# Nanobody variants against a Paenibacillus YhcH/YjgK/YiaL protein

The target is a YhcH/YjgK/YiaL family protein from Paenibacillus.

Target sequence: MIWGDLEHWEEEKHAYHPALQKAIQYLIKTDLDNAEVGTYPIQGDDMYAMVQAPVTVIRAERKSEHHAKYIDVQYLIGGGEELQVVGRQSRGNRSVENELESKDYELYDEVAGENEITLTPGMFVVYFPNDLHRPVCGRLGGIKLKKVVIKINKSLLGL

Starting nanobody: QVQLVESGGALVQPGGSLRLSCAASGFALSGYLVRWYRQAPGKEREWVATIAKNGRLIAYEDSVKGRFTISRDDARNTVYLQMNSLKPEDTAVYYCAKSLHGSGELGGPGSWGQGTQVTVSS

Structure prediction before any mutation:
Amino acid sequence: MIWGDLEHWEEEKHAYHPALQKAIQYLIKTDLDNAEVGTYPIQGDDMYAMVQAPVTVIRAERKSEHHAKYIDVQYLIGGGEELQVVGRQSRGNRSVENELESKDYELYDEVAGENEITLTPGMFVVYFPNDLHRPVCGRLGGIKLKKVVIKINKSLLGL
Amino acid sequence: QVQLVESGGALVQPGGSLRLSCAASGFALSGYLVRWYRQAPGKEREWVATIAKNGRLIAYEDSVKGRFTISRDDARNTVYLQMNSLKPEDTAVYYCAKSLHGSGELGGPGSWGQGTQVTVSS
């Protein structure tokens, strides 16, 4: 995973793959802050943005997930802080739901060696296919967020 | 009342300069990323420039790069767009928009100004 902030993009951008740079440039130029909840194309089916307005829950109420086809760029627009609970698929965790072929996700209840990161507005996280994550968490829950998830077909990165 | 007001639009000759202002009232602009957009008659609204809340990120649309400069003065609660070497194709209504900032802010009405008309006439 890569944890970043738009405030530092100019200094760090050349460490990112060109497909990731395209996704971050879309965040820079597009007023998604005021966009309706929905899906917005960037590059056909290979790259698109999902604008979301979810409510945080405590981490115990959120399943961990990963994707097989698409990379996530998750960007926090506003509403408050977002806790993201992260882990690695390589730790032999037991799946509780596998929809990878039909819906591009697999879910886990228990994940060994999880870590917690705090996103503030303007921060983003890149999740590769083997990055397990519990998004939209909060210490007490109940905080309404606005966020973007950009989906990037891993083939654009040669994966 | 939370409000953004654009000003400084005018009729100018090609090659001329203008400075647009995006002034905030009812809140401190210092915590916000600000974007400028423009819309010509019959065209879709297009992105022009972005400035991050600490000013470290500044980005421009390719056709204005080198001619336009975005800046912020948080003490005056204002973001500026300095437009030099103006061309007829820069003719549009210019709008500023703010990002979201903190807890409880989810966007909606009032995140955009009313716009200011720039006309570059040959």

The starting design lies across a partly helical, largely acidic surface. Its CDR1 residue Arg35 forms salt bridges with target Asp31 and Asp33, and joins binder Tyr37 and Thr50 in hydrogen bonding to the target backbone between Leu27 and Asp31. CDR2 gathers around target Glu7, while CDR3 sets Leu100 against target Asp33, Ile77 and Lys146.

All structures and binding effects here come from calculation, not experiment. Each trial makes one or more swaps in the working design, the best variant so far, and is judged against it.

## Trial 1: A52K

A52K is predicted to impair binding severely. Ala52 in CDR2 only grazes target Glu7, and the lysine variant cannot be placed reliably. Its charge should suit glutamate, so the likelier problem is a lack of room.

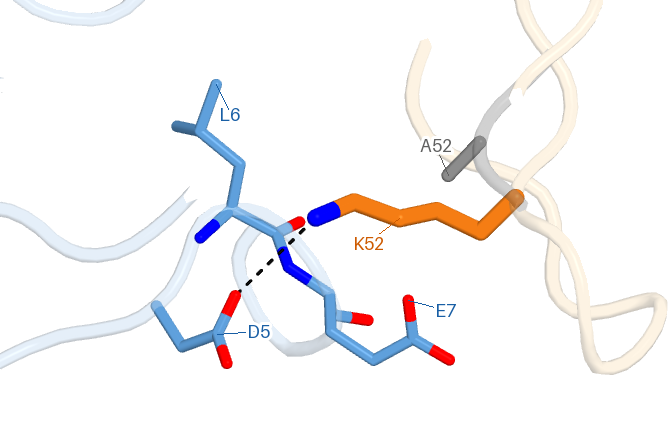
A52K near target Asp5, Leu6 and Glu7, with the old side chain gray, the new one orange and target residues blue. The close-ups each come from a single predicted structure, whose polar contacts are dashed; some don't hold up in repeat predictions, and the text doesn't count them.

## Trial 2: N54T

With N54T, computed binding goes up. Threonine keeps this CDR2 position's backbone and side-chain hydrogen bonds to target Glu7 and adds packing against it. Binder Ala52 and Arg56 also gain contact with Glu7, although binder Lys53 loses its packing there and Arg35 its salt bridge to target Asp31. The compact, branched side chain may seat the loop more snugly. N54T enters the working design.

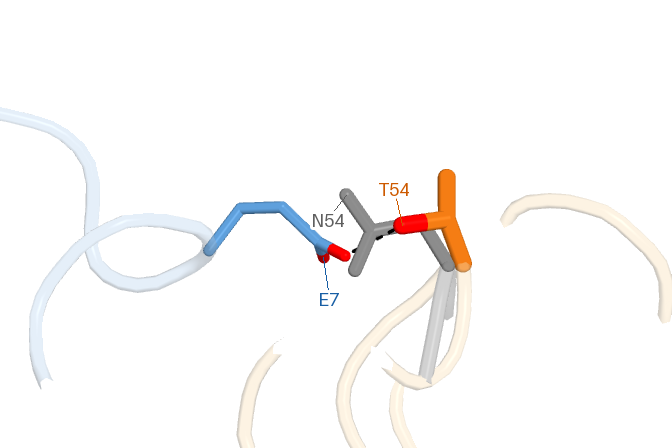
N54T beside target Glu7.

## Trial 3: G55E/A97G/G102P

G55E/A97G/G102P is a much poorer predicted binder. The original residues lightly touch target Glu7, Asp31 and Gly79, respectively, and the variant has no dependable pose. Charge repulsion near Glu7 or a reshaped CDR3 backbone could be responsible.

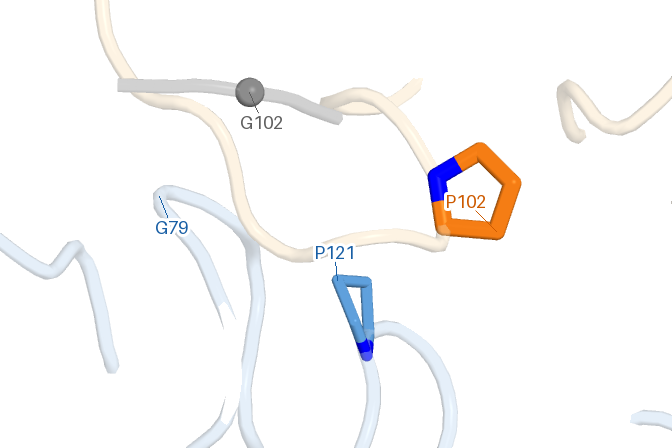
G102P near target Gly79 and Pro121, overlaid on the earlier pose.

## Trial 4: H101G

H101G is predicted to be harmless but brings no clear gain. Either residue at this CDR3 position makes a backbone hydrogen bond with target Gly79, which suggests that the imidazole ring contributes little. The working design keeps His101.

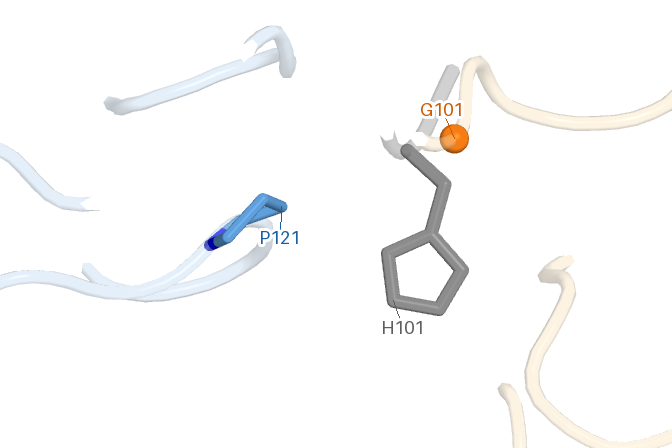
H101G near target Pro121.

## Trial 5: R56K/L57Y/L100G

Computed binding falls sharply with R56K/L57Y/L100G. Beforehand, binder Arg56 engages target Glu7, His8 and Glu11, Leu57 rests on target Leu6 and Ile28, and Leu100 covers target Asp33 and Ile77. No reliable complex emerges afterward, perhaps because CDR2 and CDR3 are disturbed together.

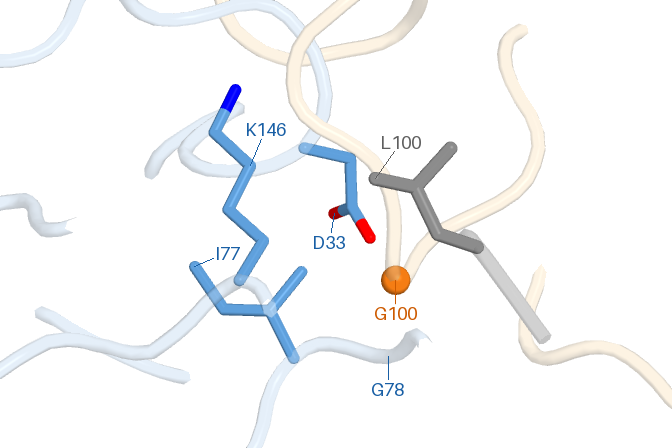
L100G near target Asp33, Ile77 and Lys146, overlaid on the earlier pose.

## Trial 6: S99H

S99H is predicted to be very harmful. Ser99 in CDR3 just reaches target Asp33, and with histidine the nanobody's placement becomes uncertain. Since serine has little contact to lose, crowding by the ring is a plausible cause.

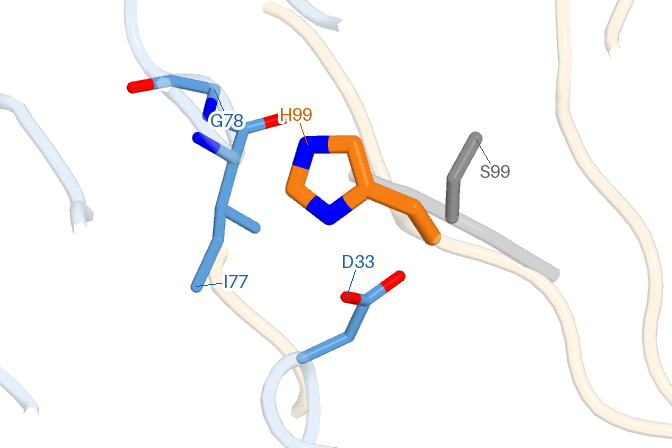
S99H near target Asp33, Ile77 and Gly78.

## Trial 7: T50I/R56N/L100F

T50I/R56N/L100F is expected to be a far weaker binder. Isoleucine lacks the hydroxyl that binder Thr50 offers the backbone of target Ile28, asparagine cannot reproduce Arg56's salt bridge to target Glu11, and phenylalanine adds bulk beside target Ile77. The pose is unresolved, and no single swap can be blamed.

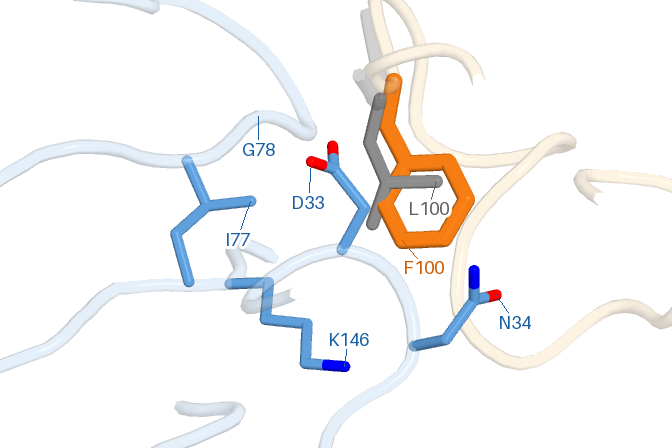
L100F near target Asp33, Asn34, Ile77 and Lys146.

## Trial 8: R35S/L100G/L106V

R35S/L100G/L106V greatly lowers computed binding. Each swap shortens a side chain in contact: Arg35 pairs with target Asp33, Leu100 meets target Ile77, and Leu106 in CDR3 lies on target Gly79, Lys144 and Leu145. Losing both charge and nonpolar surface may explain why no convincing pose remains.

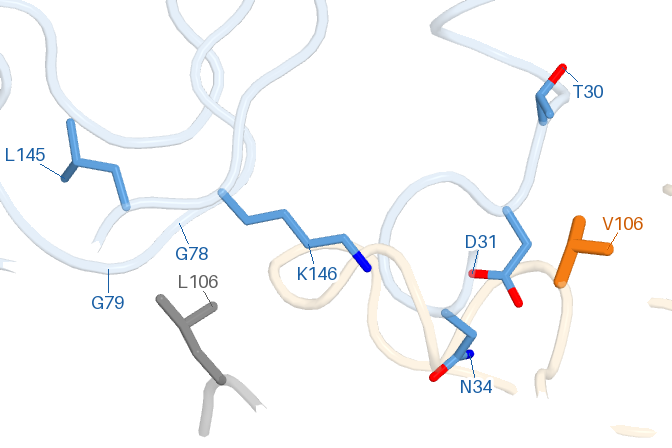
L106V overlaid on the earlier pose, with target Asp31, Asn34, Gly79 and Leu145.

## Trial 9: R35Y/L57R/L106E

A much poorer predicted binder results from R35Y/L57R/L106E. Tyrosine removes the positive charge facing target Asp33, while leucines that lean on target Ile28 and Leu145 become charged. Burying those charges could be costly, though the new contacts cannot be established.

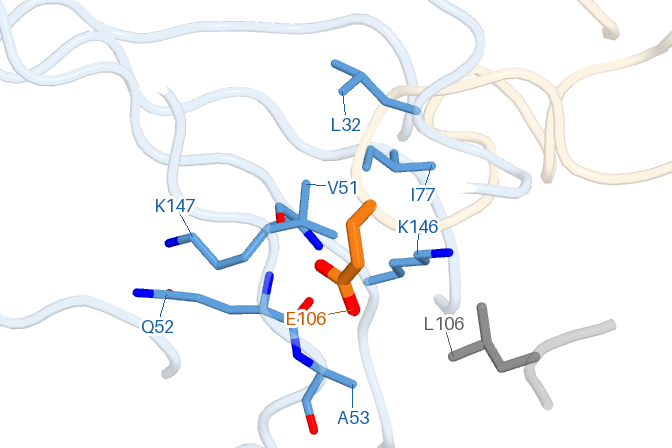
L106E overlaid on the earlier pose, with target Leu32, Ile77, Lys146 and Lys147.

## Trial 10: T50Q/G55Y/L100K

T50Q/G55Y/L100K is predicted to impair binding greatly. It enlarges CDR2 residues next to target Ile28 and Glu7, and puts a charge where Leu100 meets target Ile77. With no trustworthy pose, crowding and lost packing are both only possibilities.

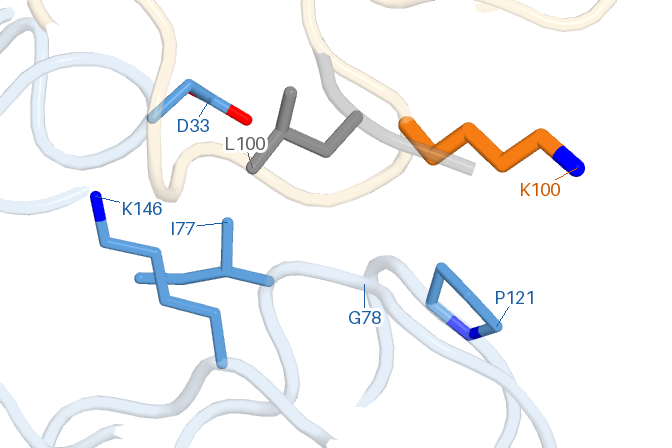
L100K near target Asp33, Ile77 and Lys146, overlaid on the earlier pose.

## Trial 11: T54G

After T54G, computed binding drops steeply. Binder Thr54 both hydrogen bonds to target Glu7 and presses against it, whereas the glycine variant finds no clear placement. Glycine removes the side chain and may also loosen CDR2.

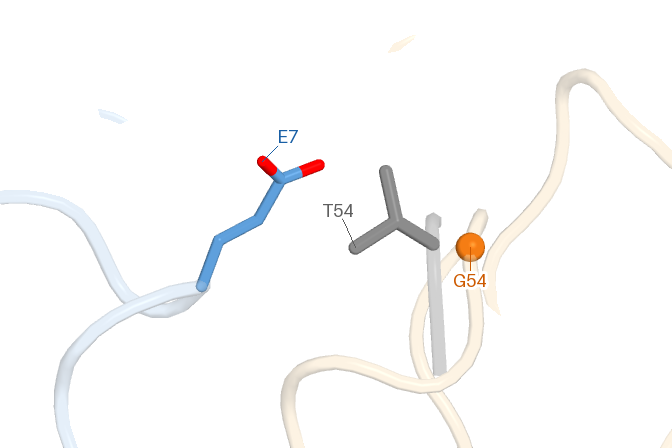
T54G beside target Glu7.

## Trial 12: L100K

L100K alone is expected to give a weaker binder. Lysine retains the backbone hydrogen bond to target Asp33 but loses leucine's packing on Asp33 and Ile77, and forms no salt bridge in return. Binder Ser99 gains a hydrogen bond to Asp33, while binder Thr54 and Arg56 lose their backbone bonds to target Glu7. Nonpolar fit seems to matter more here than opposite charge.

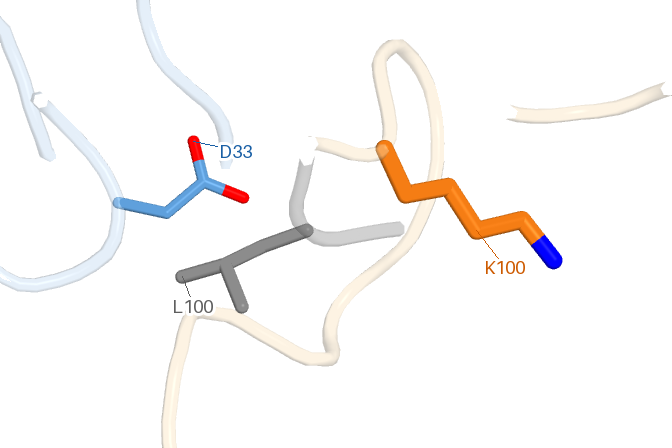
L100K beside target Asp33, with the old binder overlaid on the new pose.

## Trial 13: R56I

R56I is predicted to be harmful. The CDR2 arginine lies along target Glu7 and His8, hydrogen bonds to both and forms a salt bridge with Glu11. Isoleucine merely brushes Glu7, presumably lacking the reach and charge this site favors.

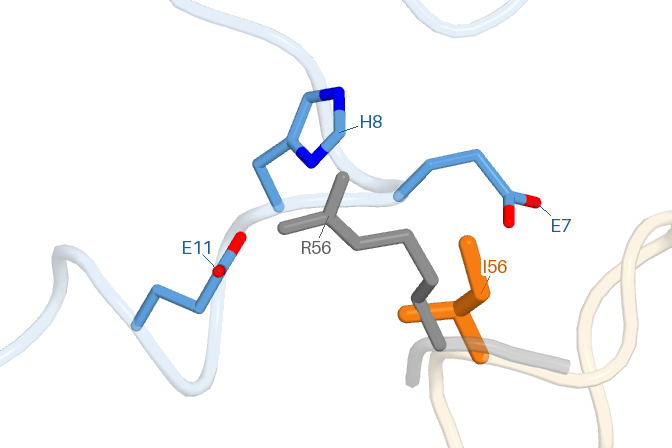
R56I near target Glu7, His8 and Glu11.

## Trial 14: A52G

A52G is predicted to improve binding. Alanine's packing on target Glu7 dwindles to a light touch, but binder Leu57 now rests against that glutamate. Removing the methyl group may let CDR2 settle, consistent with lysine's poor showing here. The working design now carries A52G/N54T.

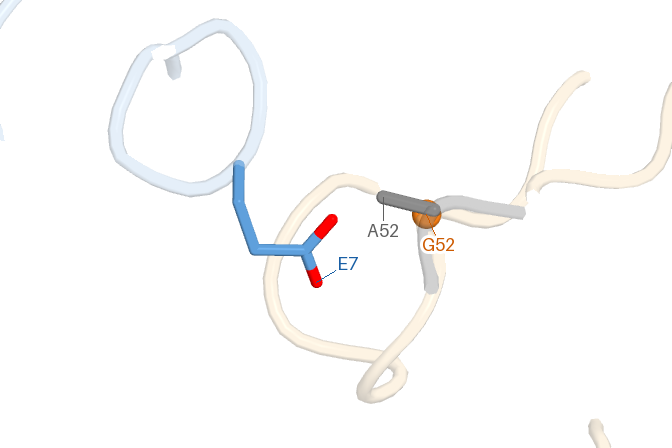
A52G beside target Glu7.

## Trial 15: R35I/S99G/S111L

Computed binding goes far down with R35I/S99G/S111L. Isoleucine cannot replace Arg35's bonds to target Asp33 and the backbone of Leu27 and Ile28, nor can leucine replace the hydrogen bond from CDR3 Ser111 to target Asn34. These losses seem likelier causes than trimming Ser99, which hardly meets the target, but the new pose is uncertain.

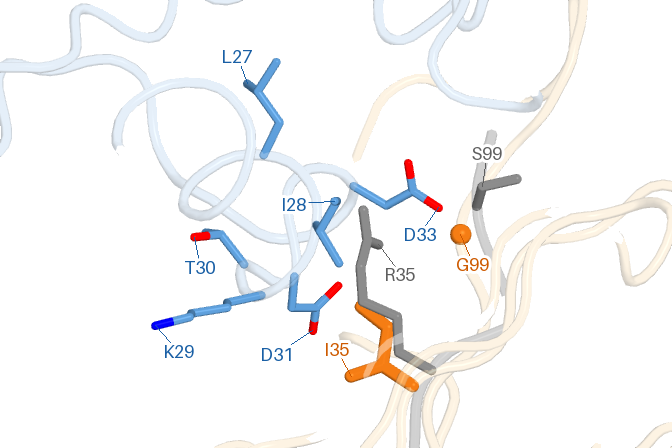
R35I and S99G near target Leu27, Ile28, Asp31 and Asp33.

## Trial 16: G52R/R56Q/G107F

G52R/R56Q/G107F is expected to bind much more weakly. Large side chains replace glycines bordering target Glu7 (from CDR2) and target Asp33 and Asn34 (from CDR3), and glutamine removes the charge paired with target Glu11. No reliable pose results, possibly through both crowding and lost attraction.

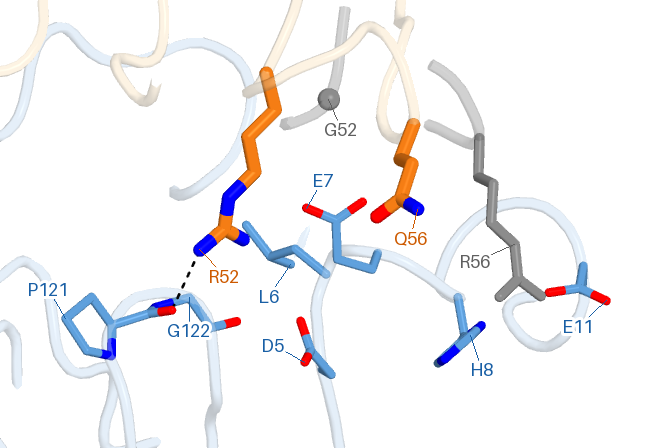
R56Q and G52R near target Glu7, His8 and Glu11.

## Trial 17: K53V/S99G/G102M

K53V/S99G/G102M is a far better predicted binder. Val53 in CDR2 preserves lysine's packing and backbone hydrogen bond with target Glu7. In CDR3, Gly99 skims target Asp31 and Asn34 as well as Asp33, and Met102 keeps only a faint contact with target Pro121.

Elsewhere, binder Arg35 regains its salt bridge to target Asp31, and the backbone of binder Lys98 bonds to target Asn34. Against this, binder Tyr37 and Leu106 lose some packing, and Lys65 nears the like-charged target Lys13. Glycine may let CDR3 sit closer, but the swaps' own contacts explain little and none can be credited alone. All are carried into the working design.

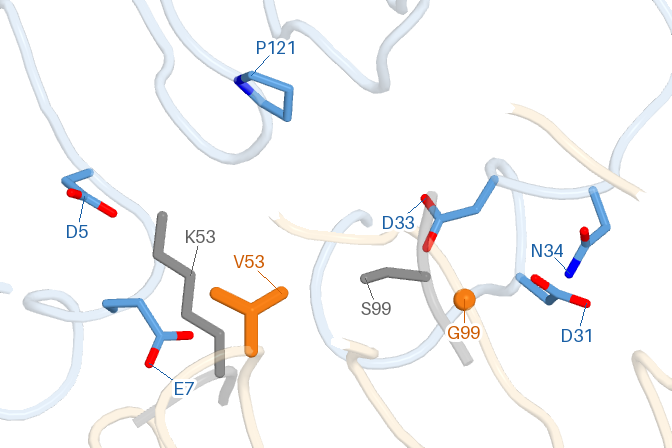
K53V and S99G near target Glu7, Asp31, Asp33 and Asn34.

## Trial 18: M102I

M102I leaves computed binding essentially unchanged. Both side chains only graze target Pro121, suggesting a peripheral role. Binder Leu100 loses packing on target Tyr75, and binder Ser111 and Trp112 lose hydrogen bonds to target Asn34 and Asp31, without evident cost. Met102 stays.

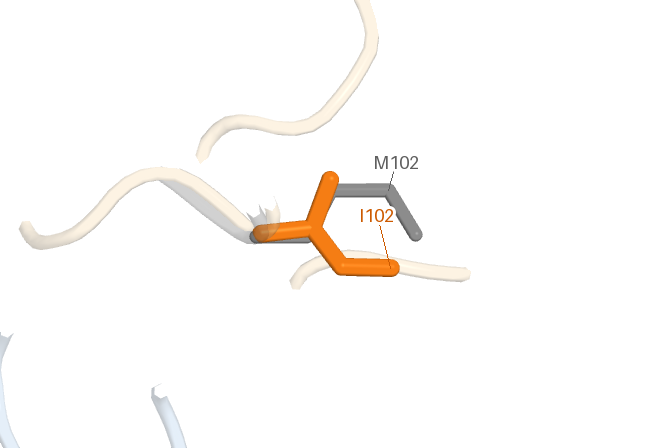
M102I, with no target residue close enough to be drawn.

## The final design

The best design overall carries A52G/K53V/N54T/S99G/G102M. It is predicted to bind far better than the start, and its interface is modelled with confidence.

Final sequence: QVQLVESGGALVQPGGSLRLSCAASGFALSGYLVRWYRQAPGKEREWVATIGVTGRLIAYEDSVKGRFTISRDDARNTVYLQMNSLKPEDTAVYYCAKGLHMSGELGGPGSWGQGTQVTVSS

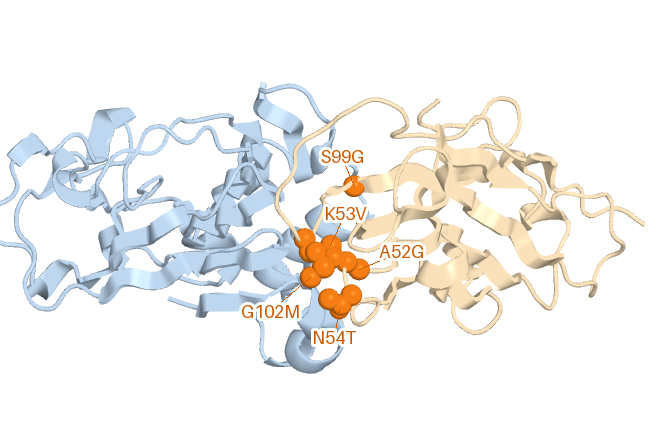
The final complex, with the target pale blue, the binder pale orange and side chains that differ from the start as orange spheres.

## What this target wants

The predictions favor a polar center, with binder Arg35 pairing with target Asp31 and Asp33, and Tyr37 and Thr50 offering hydroxyls to the target backbone. Every variant replacing Arg35 or Thr50 fares badly, though always alongside other swaps.

Around target Glu7, the favored CDR2 has glycine at 52, threonine at 54 for hydrogen bonding and packing, and arginine at 56 to reach target His8 and Glu11. Binder Leu100 supplies nonpolar contact with target Tyr75, Ile77 and Pro121. Binder Leu57 and Leu106 also pack at the interface, but neither is tested alone. Binder Val53, Gly99 and Met102 are favored as a set, while position 101 tolerates glycine and 102 isoleucine.

The predictions argue against bulk at binder positions 52 and 99, removing the side chain at 54, giving up arginine at 56, and placing lysine at 100. Even on this acidic surface, positive charge appears useful only where it has room and reaches a partner.